# Fitting a helical minibinder to ribosomal protein bS6

The site on small ribosomal subunit protein bS6 from Candidatus Paceibacterota posed a mixed chemical problem. Its strands displayed aliphatic and aromatic side chains among charged ones, beside a loop with exposed backbone groups. A binder had to cover the nonpolar surface without stranding the polar atoms.

Target sequence: MSLKILPKKEIRAYELTLLLPANLTSDELETARGELRELLKKHQATITEEADWGRKYLAYTIKHTGTRHNEANYLHWIVSTAPKQIAKLEFELHNAPRVIRHLLVVAEPKKNPAPTPTEEKQAV

Starting binder, 88 residues: SLENIQKKIRERMIKILEKMKKIIKKSKRSKKIREEDLKIIDELIEKVKNNEEPDLTQLRNLSIIAYNLGNPELRSLWKEFLKNLMPQ

Predicted starting complex, target first:
């Protein structure tokens, strides 16, 4: 029986930026952070850097779930996970009730800069 | 006032984008690639000037520019842009 080496599993670094409601108490914010860490863990995503950029005014007022937000709590994380997990993470973050906005992008250069049709379709 | 605060944030976003343009103009990429990257940034500058929120595609394209050149200053400017766009 051949060794069952599945197609090489690549781990990539991603940058995850999150806006949470400004009106969360400190305890609610910590609870929300814990929930987000568990979400990432469920998708084999390891947080390699965490930053809390604090509560600040937004450049644009954002309407989310019928509520207008002029301020938000801003988290900025670097996470490592397999690219196949990204679509699942995007779906769950989009449906997470306390996440006003998220941005999930590749946080490293392309490994094969010479163009191939497959790798030029999408950065995630 | 809130409007004045948000306007100052957007003005800072434009300054950051202009700094990114300066770095790209000096980059060793081909002229065609530089022009494509500059067009992406110019469209972002126009949106911010019109008090319009950049869309997800524009933000992803900017992040790609910031990471693909391998320039630490571009990556730093991208993070400063994020702090202002999706700031707290």
């Amino acid at each position: 029986m051949s060794l069952k080496i599945l197609p090489k599993k690549e781990i990539r670094a991603y940058e995850l930026t999150l806006l949470l409601p400004a009106n969360l108490t400190s305890d609610e914010l910590e609870t929300a952070r814990g929930e987000l860490r568990e979400l990432l863990k469920k998708h084999q995503a390891t947080i390699t850097e965490e930053a809390d950029w604090g509560r600040k005014y937004l450049a644009y007022t954002i309407k989310h779930t019928g509520t207008r937000h002029n301020e938000a709590n801003y988290l900025h994380w670097i996470v490592s996970t397999a690219p196949k997990q990204i679509a699942k993470l995007e779906f769950e973050l989009h449906n997470a009730p306390r996440v006003i906005r998220h941005l999930l992008v590749v946080a490293e250069p392309k490994k094969n800069p010479a163009p191939t049709p497959t790798e030029e379709k999408q950065a995630v | 006032s809130l409007e004045n605060i948000q306007k100052k944030i957007r003005e800072r976003m434009i300054k950051i984008l202009e700094k990114m343009k300066k770095i790209i103009k000096k980059s060793k990429r081909s002229k065609k690639i530089r022009e494509e990257d500059l067009k992406i940034i110019d469209e972002l500058i126009e949106k911010v000037k019109n008090n319009e929120e950049p869309d997800l595609t524009q933000l992803r394209n900017l992040s790609i520019i910031a990471y693909n050149l391998g320039n630490p200053e571009l990556r730093s400017l991208w993070k400063e842009f994020l702090k202002n766009l999706m700031p707290q």

At the start, binder helix 1 lay along target residues Y57 to T61, helices 3 and 4 covered the strands, and the tail reached target L19, Y74 and R101. Every structure and effect on binding here came from a prediction model's assessment of the interface, not from measurement.

## Step 1

E52->L + R60->Y was expected to hurt relative to the starting design. Binder position 52 kept its backbone hydrogen bond to target Y60. On helix 3, the arginine's salt bridge with target E90 gave way to a tyrosine that only grazed target V105. Losing that charge pair was a plausible cost, though it was not tested alone.

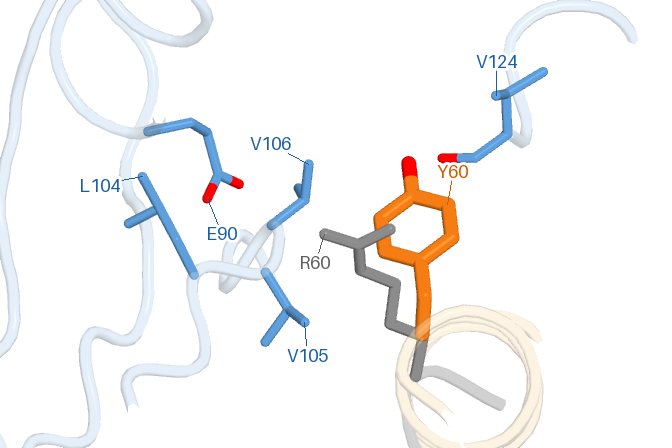
Binder R60->Y near target E90 and V105, with the old side chain gray, the new one orange and target residues blue. Here and below, any dashes link polar atoms that lie close in one sampled model; a bond that most other predictions lack is treated as absent in the text.

## Step 2

With I9->N + S63->A, the modelled interface deteriorated. Binder I9 in helix 1 had rested against target Y57 and A59, whereas asparagine scarcely reached A59. Alanine at 63 still met target V105, so the lost hydrophobic packing at 9 seemed the likelier cause.

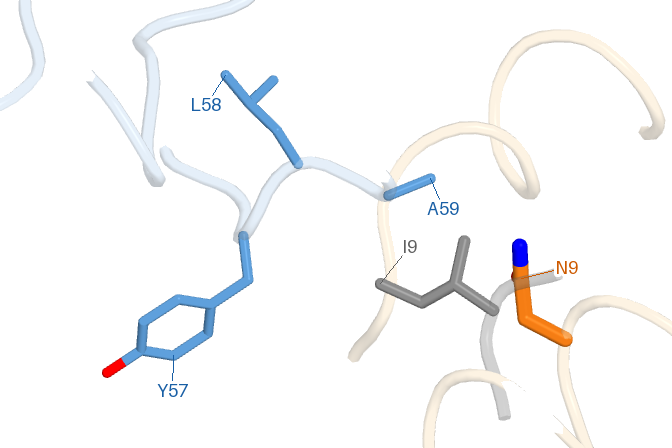
Binder I9->N beside target Y57, L58 and A59.

## Step 3

Y67->H + Q88->W was expected to hurt. Binder Y67 in helix 3 had hydrogen-bonded to target E15 and contacted A107 and E108. Histidine kept only E108, perhaps being too short to reach the others. The terminal tryptophan found no stable partner.

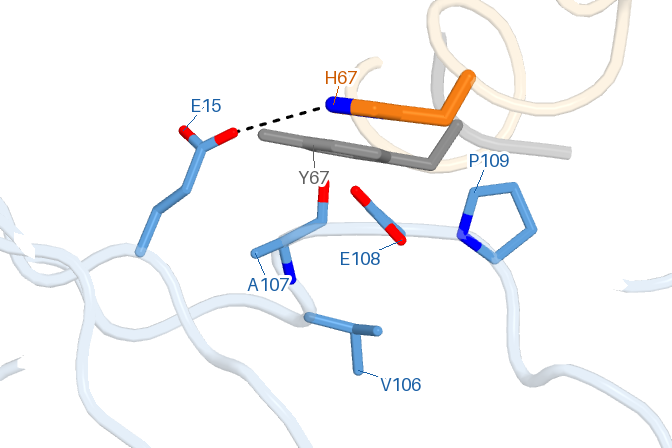
Binder Y67->H with target E15, A107 and E108.

## Step 4

The modelled interface deteriorated after M13->F + E53->D. Phenylalanine in helix 1 settled against target A59, while the shorter acid at loop position 53 kept target Y60 but lost the salt bridge to R101. The binder also shifted, leaving the cause unresolved.

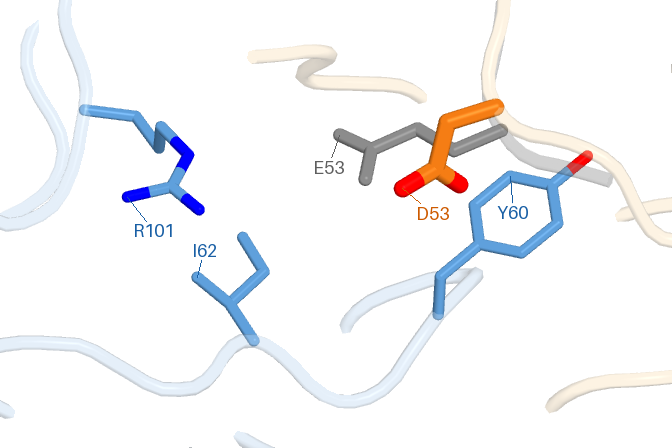
Binder E53->D near target Y60 and R101.

## Step 5

E53->N alone was expected to help, and it entered the best design so far. Asparagine stayed against target Y60 without bridging to R101, so that salt bridge was dispensable. A neutral amide may have suited the ring's surroundings better than a carboxylate, although no new contact explained the gain.

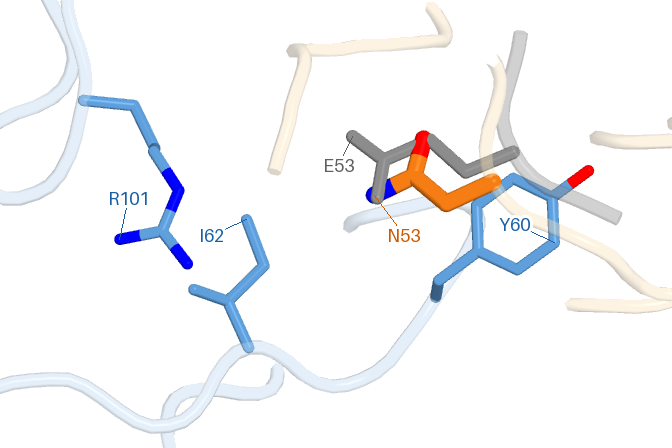
Binder E53->N near target Y60 and R101.

## Step 6

Under Q6->N + N53->L, the modelled interface deteriorated sharply. Binder Q6 in helix 1 had hydrogen-bonded to target T61 and the L58 backbone, and binder N53 had leaned on target Y60. The variant could not be placed reliably, so its contacts could not be read.

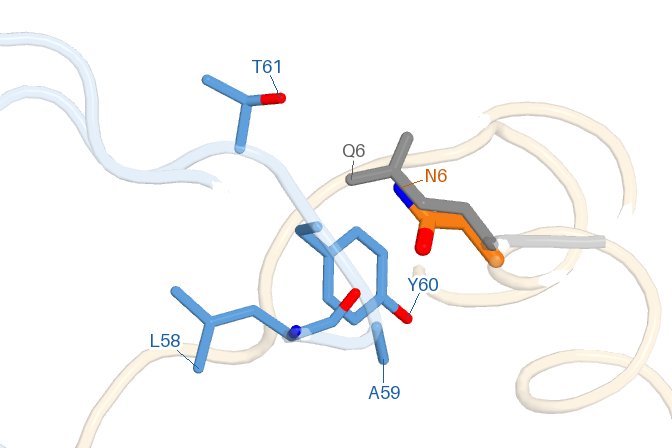
Binder Q6->N with target L58 and T61.

## Step 7

I9->L + L82->Y was expected to hurt badly. Leucine at 9 retained target A59 but lost Y57. In helix 4, position 82 exchanged target W53 for L103, and binder W78 lost its packing against target E15. Both new residues were largely hydrophobic, suggesting that shape mattered at one or both positions.

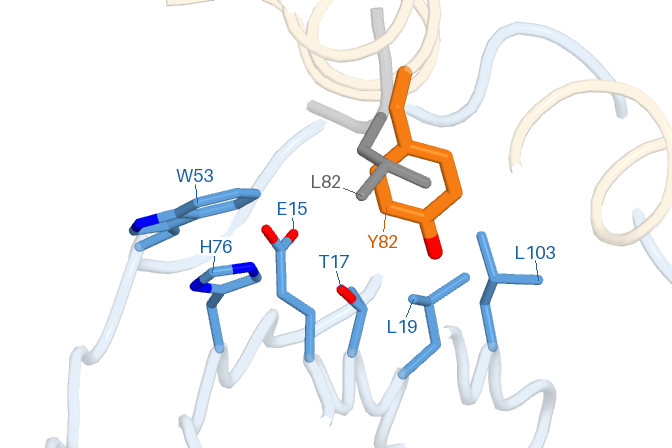
Binder L82->Y among target E15, W53 and L103.

## Step 8

The modelled interface improved with N51->D + N84->H, and both were carried forward. Loop position 51 still only brushed target Y60. In the tail, asparagine had hardly met target A59, but histidine packed against K56, hydrogen-bonded to the Y57 backbone and paired backbone to backbone with A59. These contacts probably contributed, though the substitutions were not separated. Binder M13 also gained target A59, and binder L82 moved from target W53 to T17 and L103.

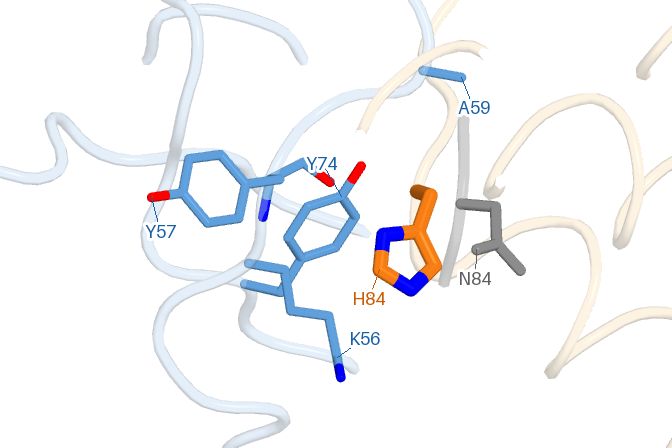
Binder N84->H beside target K56, Y57 and A59.

## Step 9

Q6->N + L85->Y was expected to hurt the new best design so far. Asparagine, one methylene shorter than glutamine, lost both hydrogen bonds to target L58 and T61. Tyrosine in the tail contacted target A59 as well as Y60, but gave up the backbone hydrogen bond to Y74. Either loss could have mattered.

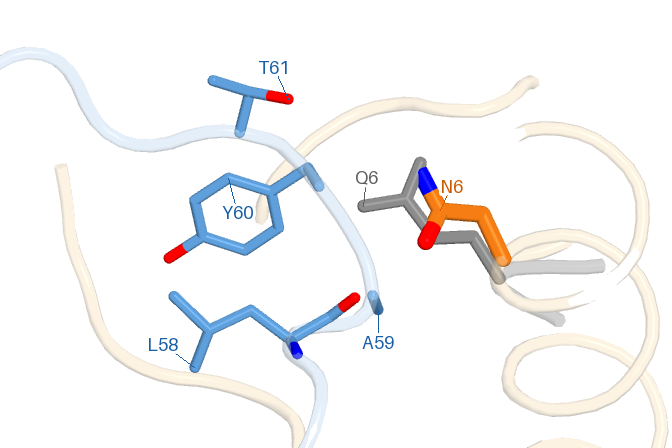
Binder Q6->N along target L58 to T61.

## Step 10

L82->Y + M86->I brought a large deterioration of the modelled interface. Tyrosine made broad contact, including a hydrogen bond to target T17, but the binder shifted and its W78 lost hold of target E15. Binder M86 had covered target T17, L19 and R101 to L103, whereas isoleucine reached only Y60. Both designs containing Y82 fared very poorly, consistent with crowding, though each had a second substitution.

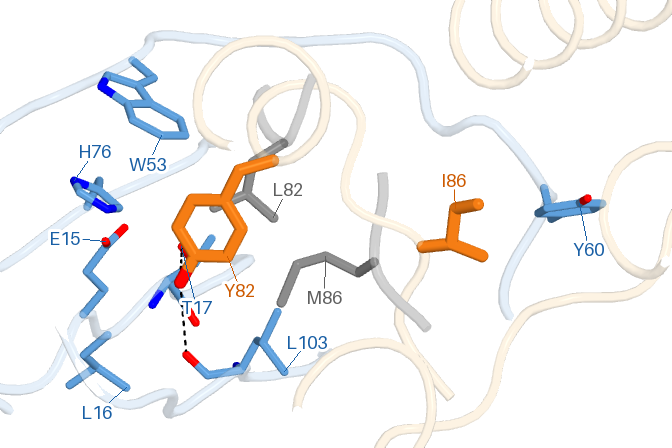
Binder L82->Y + M86->I with target E15, T17, Y60 and L103.

## Step 11

Q6->K + K28->M was expected to hurt. Lysine hydrogen-bonded to target T61 and N70 but not to the L58 backbone, hinting that glutamine's amide fitted this loop better. Binder loop position 28 went from marginal contact with target P115 to nothing persistent.

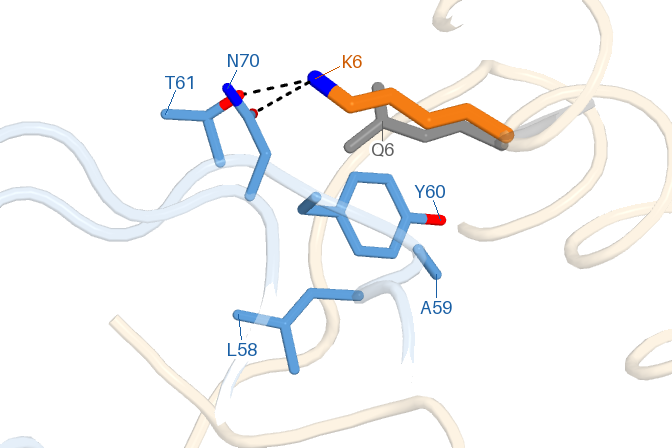
Binder Q6->K near target L58, T61 and N70.

## Step 12

After E52->V + P87->Q, the modelled interface deteriorated. Valine preserved the backbone bond to target Y60. Glutamine lost proline's backbone bond to target R101, and binder H84 released target K56 and Y57. A more flexible tail was one possible explanation.

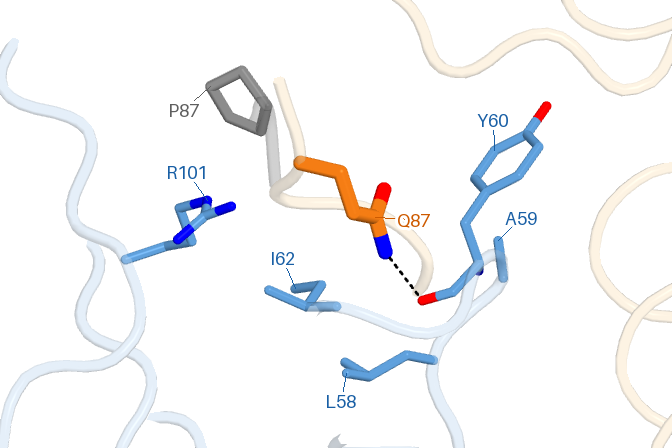
Binder P87->Q near target I62 and R101.

## Step 13

L56->Y left the modelled interface about as good as before and was not kept. Leucine in helix 3 had only skimmed target L103. Tyrosine packed against H102 and L103 and hydrogen-bonded to E90 and the L104 backbone. Binder R60 lost its own bond to that backbone and binder P54 left target Y60, so gains and losses may have cancelled.

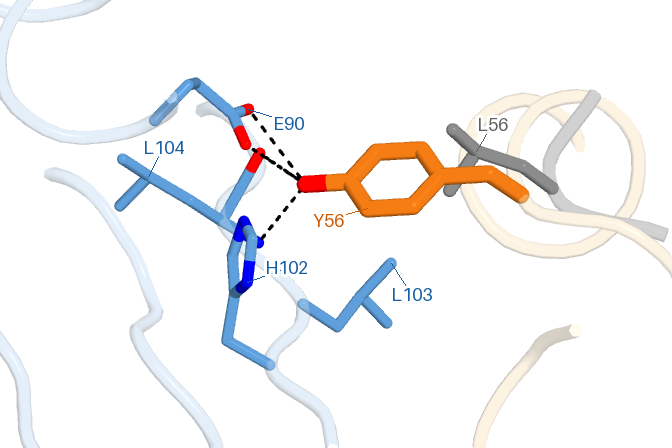
Binder L56->Y with target E90 and H102 to L104.

## Step 14

I33->L + K83->E was expected to make little difference and was not retained. Position 33 in helix 2 still had no lasting target contact. Glutamate in helix 4 kept lysine's contacts and added a salt bridge to target K56, whose benefit was perhaps offset by the cost of shedding water.

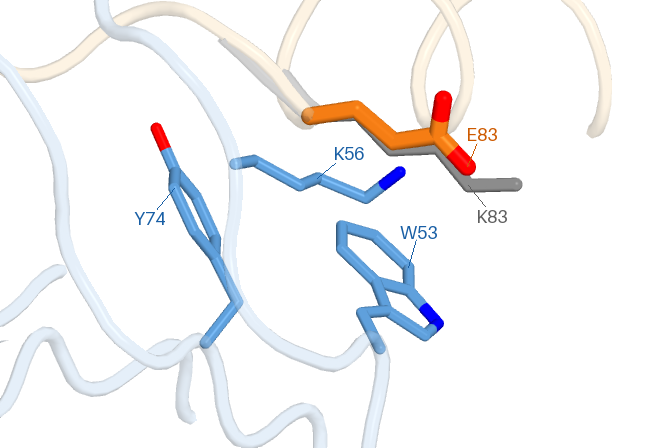
Binder K83->E beside target W53, K56 and Y74.

## Step 15

The modelled interface deteriorated with Q6->E + L85->I. Isoleucine preserved leucine's contacts with target Y60 and Y74. Glutamate kept the bond to target T61 but lost the one to the L58 backbone, plausibly because a carboxylate cannot donate a hydrogen bond.

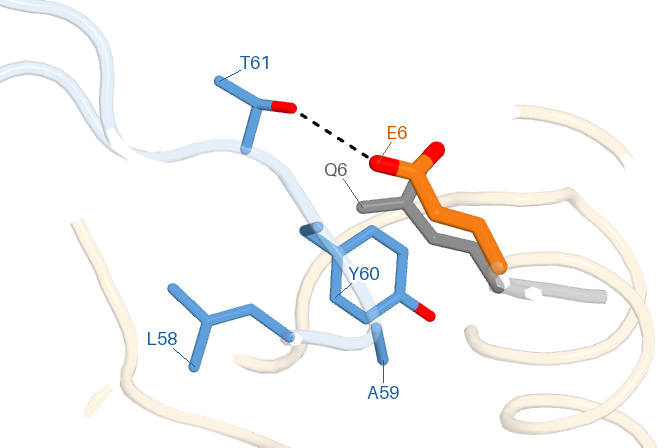
Binder Q6->E with target L58 and T61.

## Step 16

I64->Y + M86->P was expected to help, and both joined the best design so far. Position 64 in helix 3 made no consistent target contact before or after. Proline at 86 lay against target L58, Y60 and I62, while binder P87 took over target L19, H102 and L103 from the methionine. Adjacent prolines may have stiffened the tail in a fitting shape, although an indirect effect of Y64 remained possible.

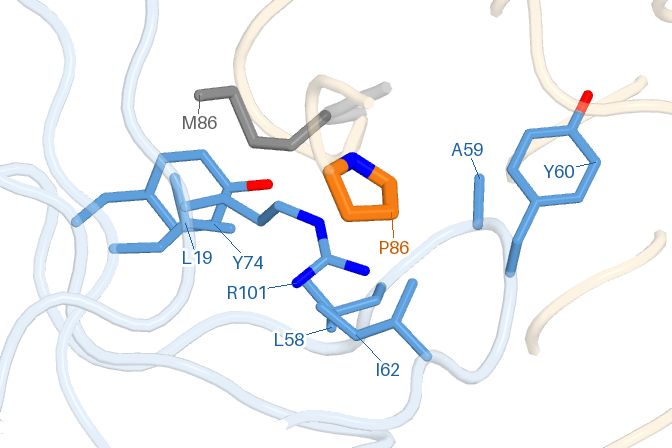
Binder M86->P among target L19, L58, Y60 and I62.

## Step 17

Q88->D was expected to hurt severely. Both terminal residues only grazed target R101. Binder L82 lost target L103, while binder K83 regained a backbone bond to target Y74. These modest changes did not explain so large an effect.

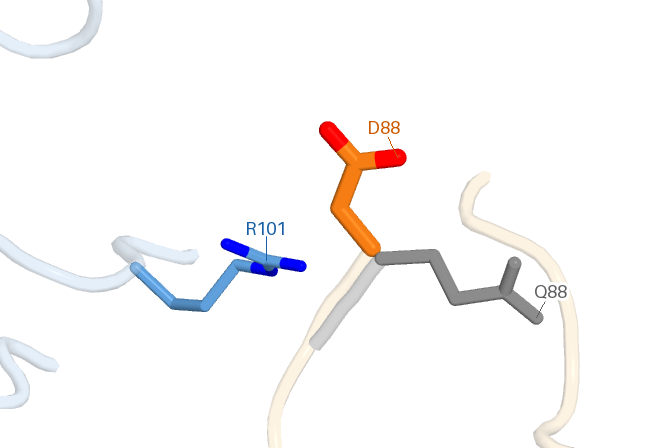
Binder Q88->D near target R101.

## What the target wanted

The best design came from step 16 and carried N51->D + E53->N + I64->Y + N84->H + M86->P. Its interface was confidently predicted and, as modelled, far better than the starting one.

Final sequence: SLENIQKKIRERMIKILEKMKKIIKKSKRSKKIREEDLKIIDELIEKVKNDENPDLTQLRNLSYIAYNLGNPELRSLWKEFLKHLPPQ

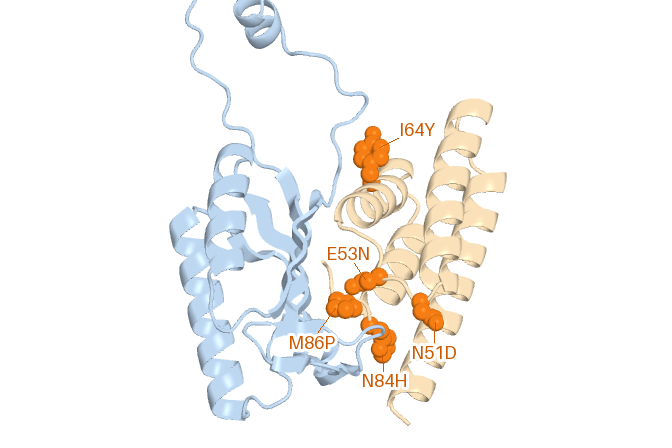
The final complex, with the target pale blue, the binder pale orange and side chains that differ from the start as orange spheres.

The predictions favored holding the target's Y57 to T61 segment with both helix 1 and the tail. On the binder, that meant glutamine at 6 to reach the target backbone, isoleucine at 9 for packing, and histidine at 84 followed by leucine and two prolines. A neutral amide at binder position 53, against target Y60, was the only gain isolated by a single substitution.

Across the strands, the favored designs kept binder R60 paired with target E90, the aromatic donors Y67 and W78 bonded to target E15, and leucine at 82 against target T17 and L103. The predictions disfavored aspartate at 88 and, within paired substitutions, tyrosine at 82 or replacements of binder Q6, I9 and P87. Extra salt bridges or hydrogen bonds did not by themselves ensure better predicted binding.